# A nanobody against an SseB N-terminal domain protein

The nanobody covers a surface where a loop meets a helical stretch, with nonpolar side chains in the middle and charged ones around the rim. The target is an SseB protein N-terminal domain-containing protein from Kibdelosporangium. All structures and binding effects described here come from a prediction model, not from bench experiments.

Target sequence: MVAAFRRATVYAERHDTAIPMRDYPAGQGLWLPVYSSLAEMARSLGRECAFFSLSGADLLDDLVPCLTRAHGRIIAVMLDPDSAHAMAFPPVRGIVPDDIAVSGGGR

Starting nanobody: QVKLEESGGGLVQAGGSLRLSCAASERTLDGKYVAWFRQAPGAEREFVAVIDWSTGDTYYADSVKGRFTISRDNAKVTVYLQMNNLKREDTAVYFCAVGRHLPLVHYPSQIPYWGQGTQVTVSS

The two are predicted to dock like this:
Amino acid sequence: MVAAFRRATVYAERHDTAIPMRDYPAGQGLWLPVYSSLAEMARSLGRECAFFSLSGADLLDDLVPCLTRAHGRIIAVMLDPDSAHAMAFPPVRGIVPDDIAVSGGGR
Amino acid sequence: QVKLEESGGGLVQAGGSLRLSCAASERTLDGKYVAWFRQAPGAEREFVAVIDWSTGDTYYADSVKGRFTISRDNAKVTVYLQMNNLKREDTAVYFCAVGRHLPLVHYPSQIPYWGQGTQVTVSS
Repeated sequence: MVAAFRRATVYAERHDTAIPMRDYPAGQGLWLPVYSSLAEMARSLGRECAFFSLSGADLLDDLVPCLTRAHGRIIAVMLDPDSAHAMAFPPVRGIVPDDIAVSGGGR
Repeated sequence: QVKLEESGGGLVQAGGSLRLSCAASERTLDGKYVAWFRQAPGAEREFVAVIDWSTGDTYYADSVKGRFTISRDNAKVTVYLQMNNLKREDTAVYFCAVGRHLPLVHYPSQIPYWGQGTQVTVSS
């Protein structure tokens, strides 16, 4: 799953130059919705919108780490959040670079 | 490693024009953006304009829309900022910056490459 995601092109909603993110859980971290296609994005958001596109690898290895450092908060990626194929990519070792990865915890 | 060199700053009267240049050390900036920021004394660095090198798409801060134009010369690997109808509040050191992901223009601490800056001073 991670390897396939890393090779894919993904799409994110764009507000001018900004990329919207949501709190999850309230005050604990952020999540970043991304979409496998423009059609999936339009279906999920209920409208057409401006977008960014990038590889899943660039997202996980570069953009998410930069946003994490900028916000000082945990960021998880959510692929196709309103579909039967929704997938979460938490910011853990093996998904994002070790320097921003959170520990898997004792559980 | 991208090296950036700004030029074209100076003293200009209000209502006047200047063109800033930002020359990059690379053969191309494909896949990158080039942005202009400015910093007045005692203020934080402020976004001015950005161009996506590959697409040519441009975006501007509201304070400069209609007065400033960002453009590129692919052969010279150079970005320009044409500043018209200059006002006193445009006085600042202007920096060019290069990065990969357009949303990061909102997070200057995460932009990897910066020029040294060029001073623009607008007199009354």

Numbering is sequential along each chain rather than by an antibody scheme. Mutations are always in the nanobody, and each step starts from the best design so far.

## CDR3 between the target's loop and helices

Step 1 combines Leu104→Phe, His106→Ser and Tyr107→Arg. Leu104 rests on the target's Leu63, Cys66 and Leu67, His106 on its Thr17 and Ala18, and Tyr107 on its Leu67, Ala70 and His71, with hydrogen bonds to Thr17 and His71. The variant ranks far lower and has no reliable pose. Disturbing both sides of the site at once may be too much.

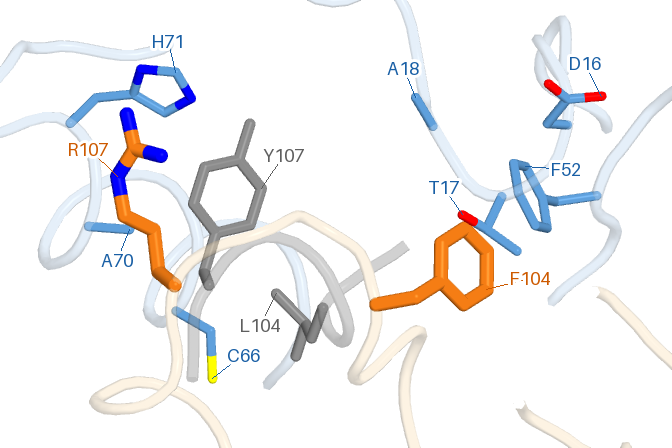
Leu104→Phe and Tyr107→Arg are overlaid on the earlier pose near target Cys66, Ala70 and His71, with old side chains gray, new ones orange and target residues blue. The close-ups each come from a single predicted structure, whose polar contacts are dashed; a bond that most other predictions lack is treated as absent in the text.

Step 2 makes Pro103→Asn, replacing a ring that lies against target Ile19 and Phe52. This is predicted to impair binding. Asparagine reaches the same pair, but the nanobody's Leu102 leaves Phe52. A polar amide probably suits these nonpolar neighbours poorly.

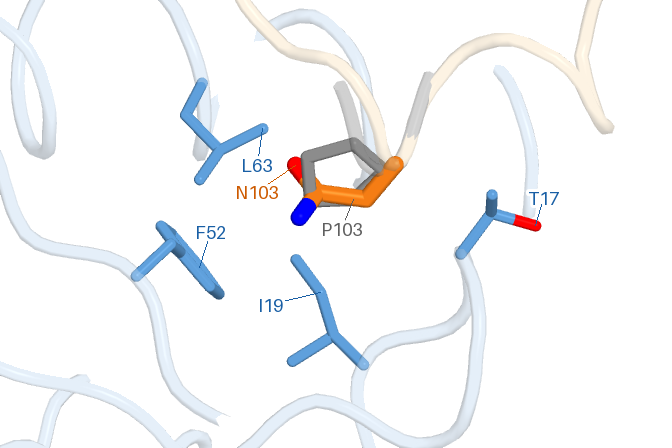
Pro103→Asn is shown with target Ile19 and Phe52.

In step 3, Arg100→His accompanies Leu102→Phe. The arginine forms salt bridges with target Asp58 and Asp62, while the leucine touches target Thr17 and Phe52. The result is greatly inferior by the score, and its placement is uncertain. Shorter, mostly neutral histidine is unlikely to sustain those bridges, though the phenylalanine may also contribute.

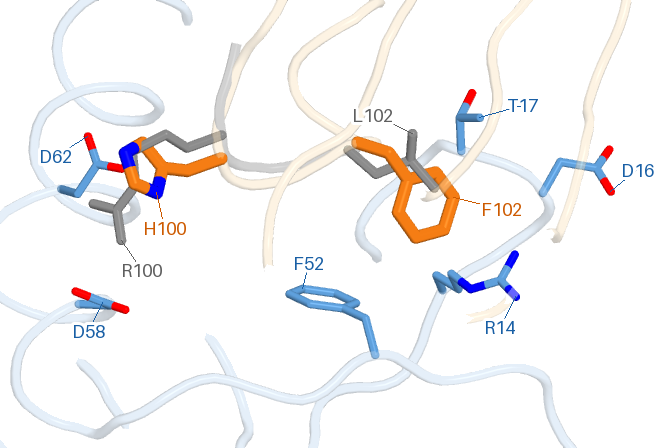
Arg100→His and Leu102→Phe appear with target Asp58, Asp62, Thr17 and Phe52.

Step 4 pairs His101→Tyr with Gln110→Ala. His101 hydrogen-bonds to target Asp62 and touches Leu63; Gln110 lies along target Cys66 and Arg69. The pair ranks lower. Tyrosine meets target Leu54 and Asp62 without the hydrogen bond, alanine keeps only Cys66, and the nanobody's Arg100 loses its bridge to Asp62. Fewer polar links could account for the drop.

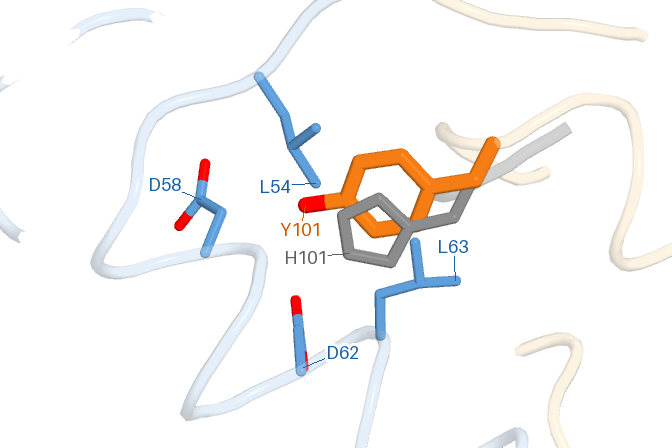
His101→Tyr is shown among target Leu54, Asp58, Asp62 and Leu63.

Step 5 tries His101→Phe and Leu104→Thr, at neighbouring contacts that span target Asp62 to Leu67. The mutations are predicted to impair binding severely, leaving no trustworthy pose. Threonine may be too small and polar for the helix face, but this step cannot separate the two changes.

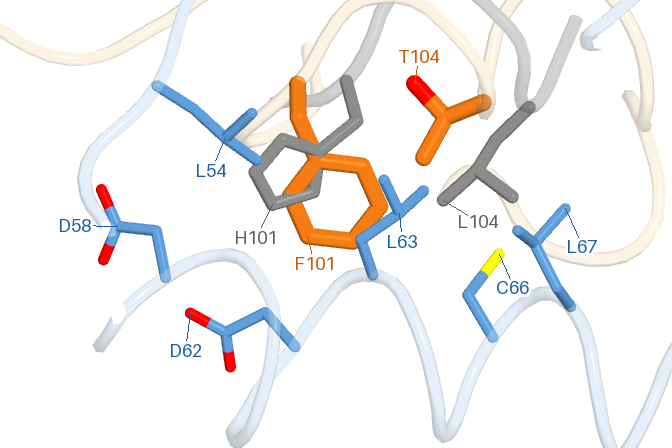
His101→Phe and Leu104→Thr appear beside target Asp62, Leu63, Cys66 and Leu67.

## The target's loop and acidic patch

Step 6 brings Lys32→Tyr in CDR1, where lysine has no lasting target contact, and Pro103→Val, where proline meets target Ile19 and Phe52. The variant ranks higher, and both mutations carry forward. Valine settles on target Ala18 and Ile19, Tyr32 stays off the target, and Arg100 loses both salt bridges. Nonpolar valine may fit the target's loop better, although an indirect effect of Tyr32 is possible.

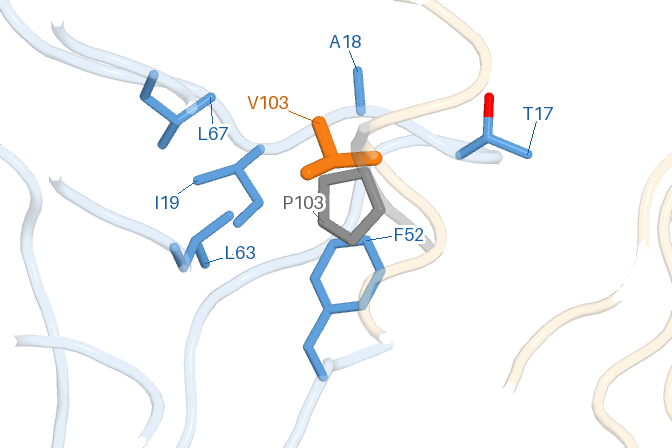
Pro103→Val is shown with target Ala18, Ile19 and Phe52.

Step 7 is Val105→His alone, at a position resting on target Thr17. It ranks much lower. Histidine adds a hydrogen bond to Thr17, but the nanobody's Tyr59 no longer lies against target Arg14, and Leu102 leaves target Phe52. The larger ring probably unsettles nearby packing, outweighing the new bond.

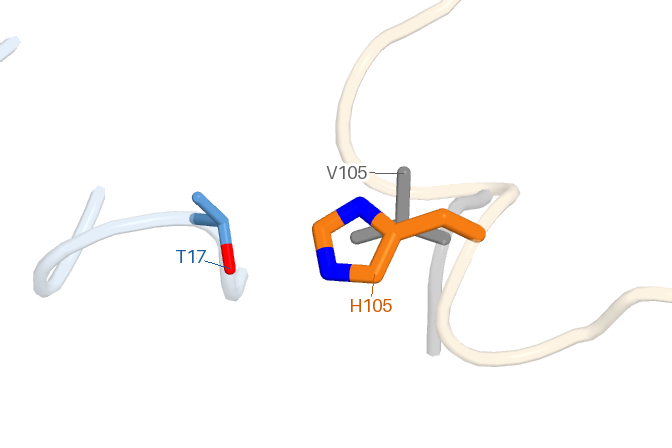
Val105→His is shown next to target Thr17.

Step 8 reverses a charge with Arg100→Glu. In the best design so far, the arginine only grazes target Asp62. The mutation is predicted to impair binding sharply, and no dependable pose emerges. Repulsion from target Asp58 and Asp62 is the likely cause, so charge can matter even where contact is light.

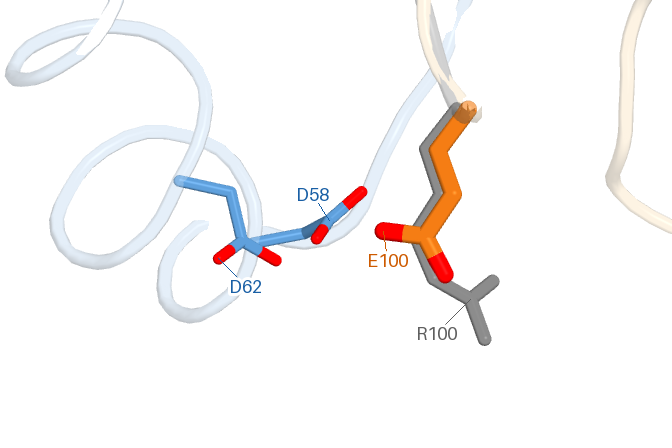
Arg100→Glu appears with target Asp58 and Asp62.

Step 9 makes His101→Phe by itself, removing a side chain that hydrogen-bonds to target Asp62 and touches Leu63. It is superior by the score and is kept. Phenylalanine lies against both residues, and Arg100 regains both salt bridges, which may repay the lost hydrogen bond. This points toward Leu104→Thr as the problem in step 5, although the backgrounds differ.

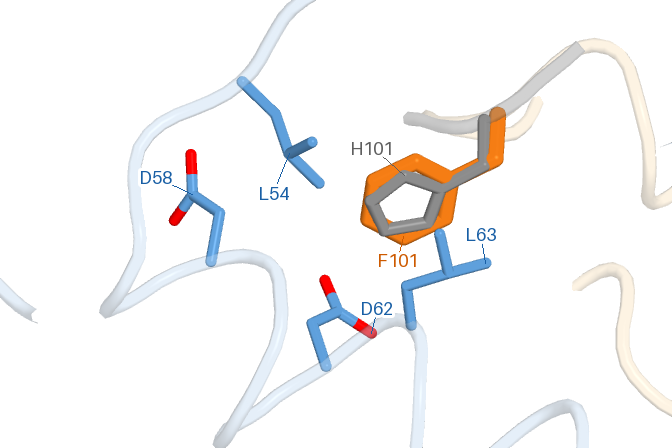
His101→Phe is shown beside target Asp62 and Leu63.

Step 10 combines Gly99→Leu, Phe101→Trp and Gln110→Glu. Gly99 makes no steady target contact, Phe101 covers target Asp62 and Leu63, and Gln110 touches target Cys66 and hydrogen-bonds to Arg69. Together they are predicted to improve binding, and all three carry forward. Tryptophan spreads across target Leu54, Asp58, Asp62 and Leu63, hydrogen-bonding to Asp62. Glutamate forms a salt bridge with Arg69, Val103 reaches target Leu67, and Leu99 remains off the target. Broader packing and charge pairing are plausible reasons, but no mutation can be credited alone.

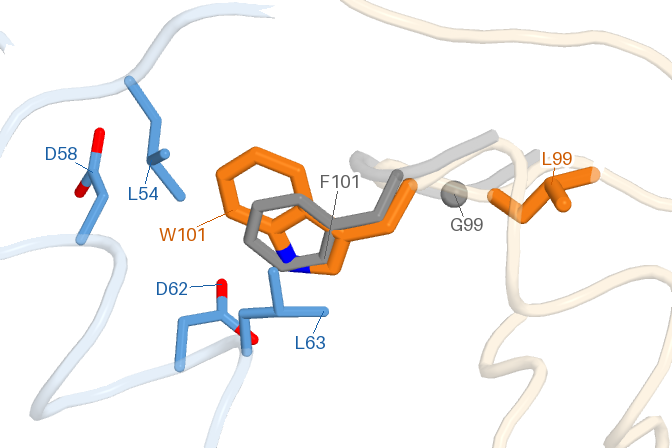
Phe101→Trp and Gly99→Leu appear with target Leu54, Asp58, Asp62 and Leu63.

## The rim around target Arg14 and Arg69

Step 11 makes Leu102→Pro, Tyr107→Ile and Glu110→Asp. Leu102 touches target Thr17, Tyr107 spans target Leu67, Ala70 and His71, and Glu110 bridges to target Arg69 beside Cys66. The design ranks far lower. Its pose shifts, with proline meeting target Arg14, Thr17, Ile19 and Phe52. Isoleucine keeps only Ala70, and aspartate holds the bridge but loses Cys66. Gains along the target's loop apparently fail to offset a looser hold on the helix.

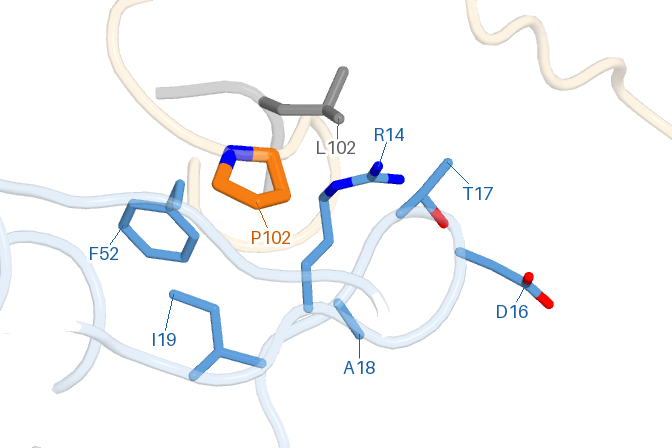
Leu102→Pro is shown among target Arg14, Thr17, Ile19 and Phe52.

Step 12 joins Tyr59→Arg in CDR2 with Tyr107→Phe and Glu110→Val. Tyr59 lies on target Arg14 and Thr17, while the other two supply the hydrogen bond to target His71 and the bridge to Arg69. By the score the variant is far inferior, and it cannot be placed with confidence. Phenylalanine and valine lack the groups for those polar links, which may be part of the reason.

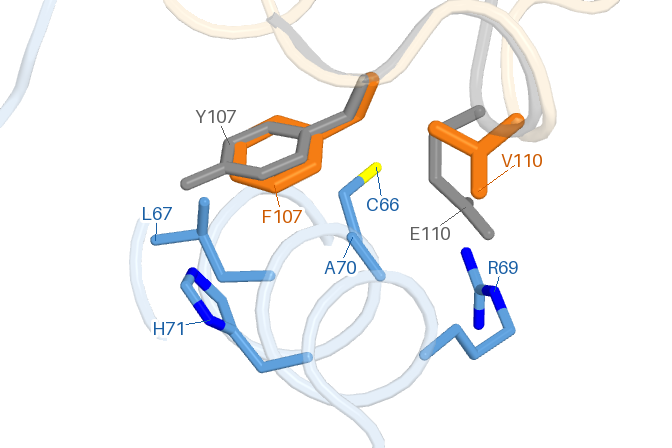
Tyr107→Phe and Glu110→Val are overlaid on the earlier pose near target Cys66, Arg69 and His71.

Step 13 couples Tyr59→Arg with Trp101→Phe, replacing the rings that cover target Arg14 and Thr17 and the patch around Asp62. This is predicted to impair binding. Arginine bridges to target Asp16 but sits close to the like charge of Arg14. Phenylalanine loses target Asp58 and the hydrogen bond to Asp62. Either cost could explain the result.

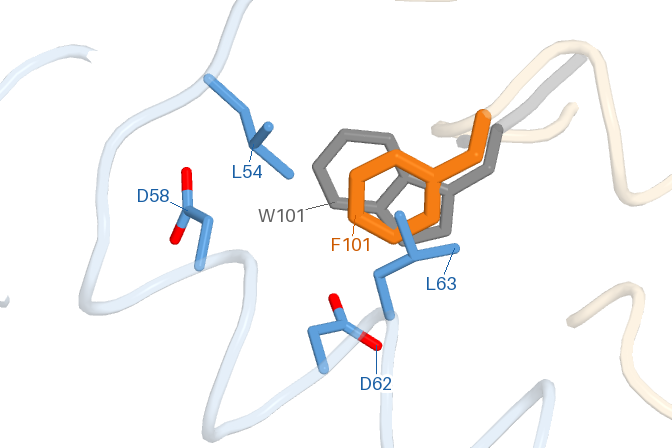
Trp101→Phe appears with target Leu54, Asp58, Asp62 and Leu63.

Step 14 tests Tyr59→Met and Glu110→Lys, whose original side chains each meet a target arginine, Arg14 and Arg69 respectively. The pair ranks much lower. Methionine touches target Asp16 and Thr17 but not Arg14, lysine lies against Arg69 with no salt bridge, and Tyr107 loses target Leu67. Replacing attraction with repulsion at Arg69 probably contributes.

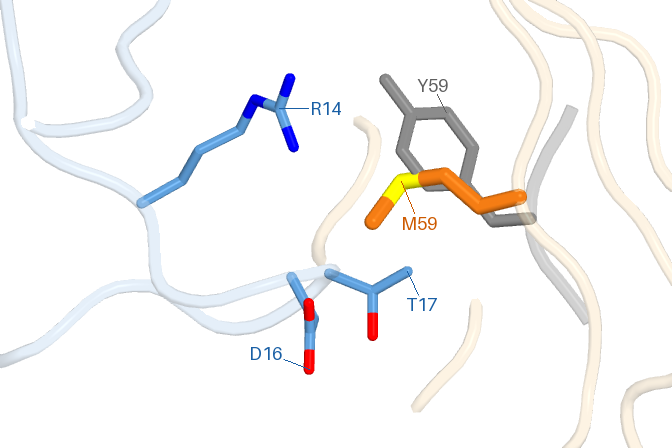
Tyr59→Met is shown with target Arg14, Asp16 and Thr17.

## The nonpolar centre and target His71

Step 15 introduces Val103→Ala, Tyr107→Trp and Glu110→Gln. Val103 touches target Ala18, Ile19 and Leu67, Tyr107 bonds to target His71, and Glu110 pairs with target Arg69. The set is predicted to impair binding greatly and yields no credible pose. Lost central packing, a bulkier ring and a missing charge are all possible causes.

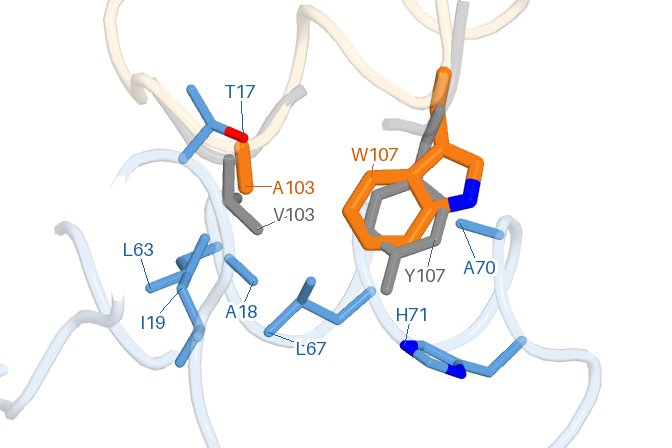
Val103→Ala and Tyr107→Trp are overlaid on the earlier pose near target Ile19, Leu67 and His71.

Step 16 makes Leu102→Phe, Leu104→Tyr and Tyr107→Leu. Leu102 meets target Thr17, Leu104 now just brushes target Cys66, and Tyr107 covers target Leu67, Ala70 and His71. The outcome is far inferior by the score. Phenylalanine spreads over the target's loop and Phe52, and Tyr104 touches Cys66, but Leu107 retains only Ala70. As in step 11, extra loop contacts do not seem to make up for losing His71 and Leu67.

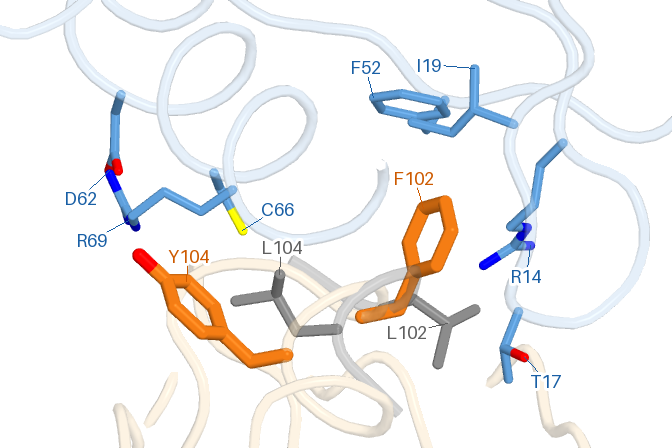
Leu102→Phe and Leu104→Tyr appear with target Thr17, Ile19, Phe52 and Cys66.

Step 17 pairs Leu102→Arg with Val103→Gly, adjacent positions touching target Thr17, Ala18, Ile19 and Leu67. It ranks far lower, with the nanobody's position unresolved. Glycine removes nonpolar packing and may loosen CDR3, while arginine could bring a like charge near target Arg14.

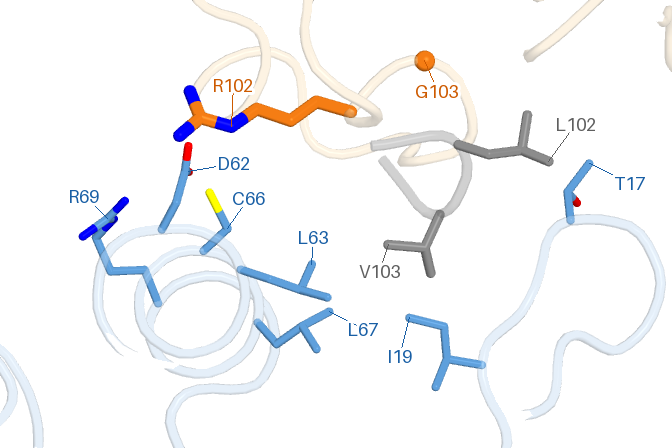
Leu102→Arg and Val103→Gly are overlaid on the earlier pose near target Thr17, Ile19 and Leu67.

Step 18 combines Tyr59→Phe, Val105→Thr and Tyr107→Lys. Tyr59 rests on target Arg14 and Thr17, Val105 on Thr17, and Tyr107 on target Leu67, Ala70 and His71. These changes are predicted to impair binding heavily. Phenylalanine keeps both contacts, and threonine trades packing for a hydrogen bond to Thr17. Lysine loses Leu67 and the bond to His71. Reduced nonpolar packing may outweigh the new polar contact.

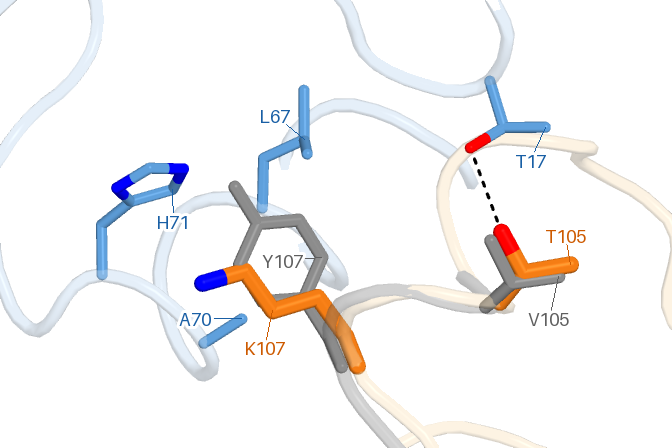
Tyr107→Lys and Val105→Thr are shown with target Thr17, Leu67, Ala70 and His71.

## The full interface

The best design overall comes from step 10. It carries Lys32→Tyr, Gly99→Leu, His101→Trp, Pro103→Val and Gln110→Glu, ranks far higher than the starting nanobody, and has a confidently predicted interface.

Final nanobody: QVKLEESGGGLVQAGGSLRLSCAASERTLDGYYVAWFRQAPGAEREFVAVIDWSTGDTYYADSVKGRFTISRDNAKVTVYLQMNNLKREDTAVYFCAVLRWLVLVHYPSEIPYWGQGTQVTVSS

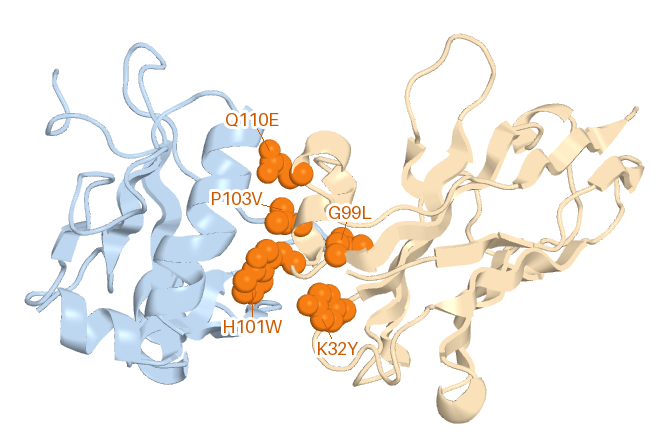
The final complex has the target in pale blue, the nanobody in pale orange and the side chains that differ from the start as orange spheres.

## What the target wants from a binder

The predictions favor a CDR3 with a nonpolar centre and matching charges at its edges: Arg100 opposite target Asp58 and Asp62, and Glu110 opposite target Arg69. Position 101 suits a large aromatic over target Leu54 and Leu63, with tryptophan also bonding to Asp62. Position 103 suits valine between target Ala18, Ile19 and Leu67.

The nanobody's Tyr59, Leu102, Val105 and His106 surround target Thr17, while Tyr107 holds the helix at His71. Every variant replacing Tyr107 ranks far lower, though each also carries other mutations. Tyr32 and Leu99 have no established role.

The predictions argue against a negative charge at nanobody position 100, a polar amide at 103 and a bulky polar ring at 105. Less directly, they discourage positive charges at 59 and 110, and giving up contact with the target's helix to gain more with its loop.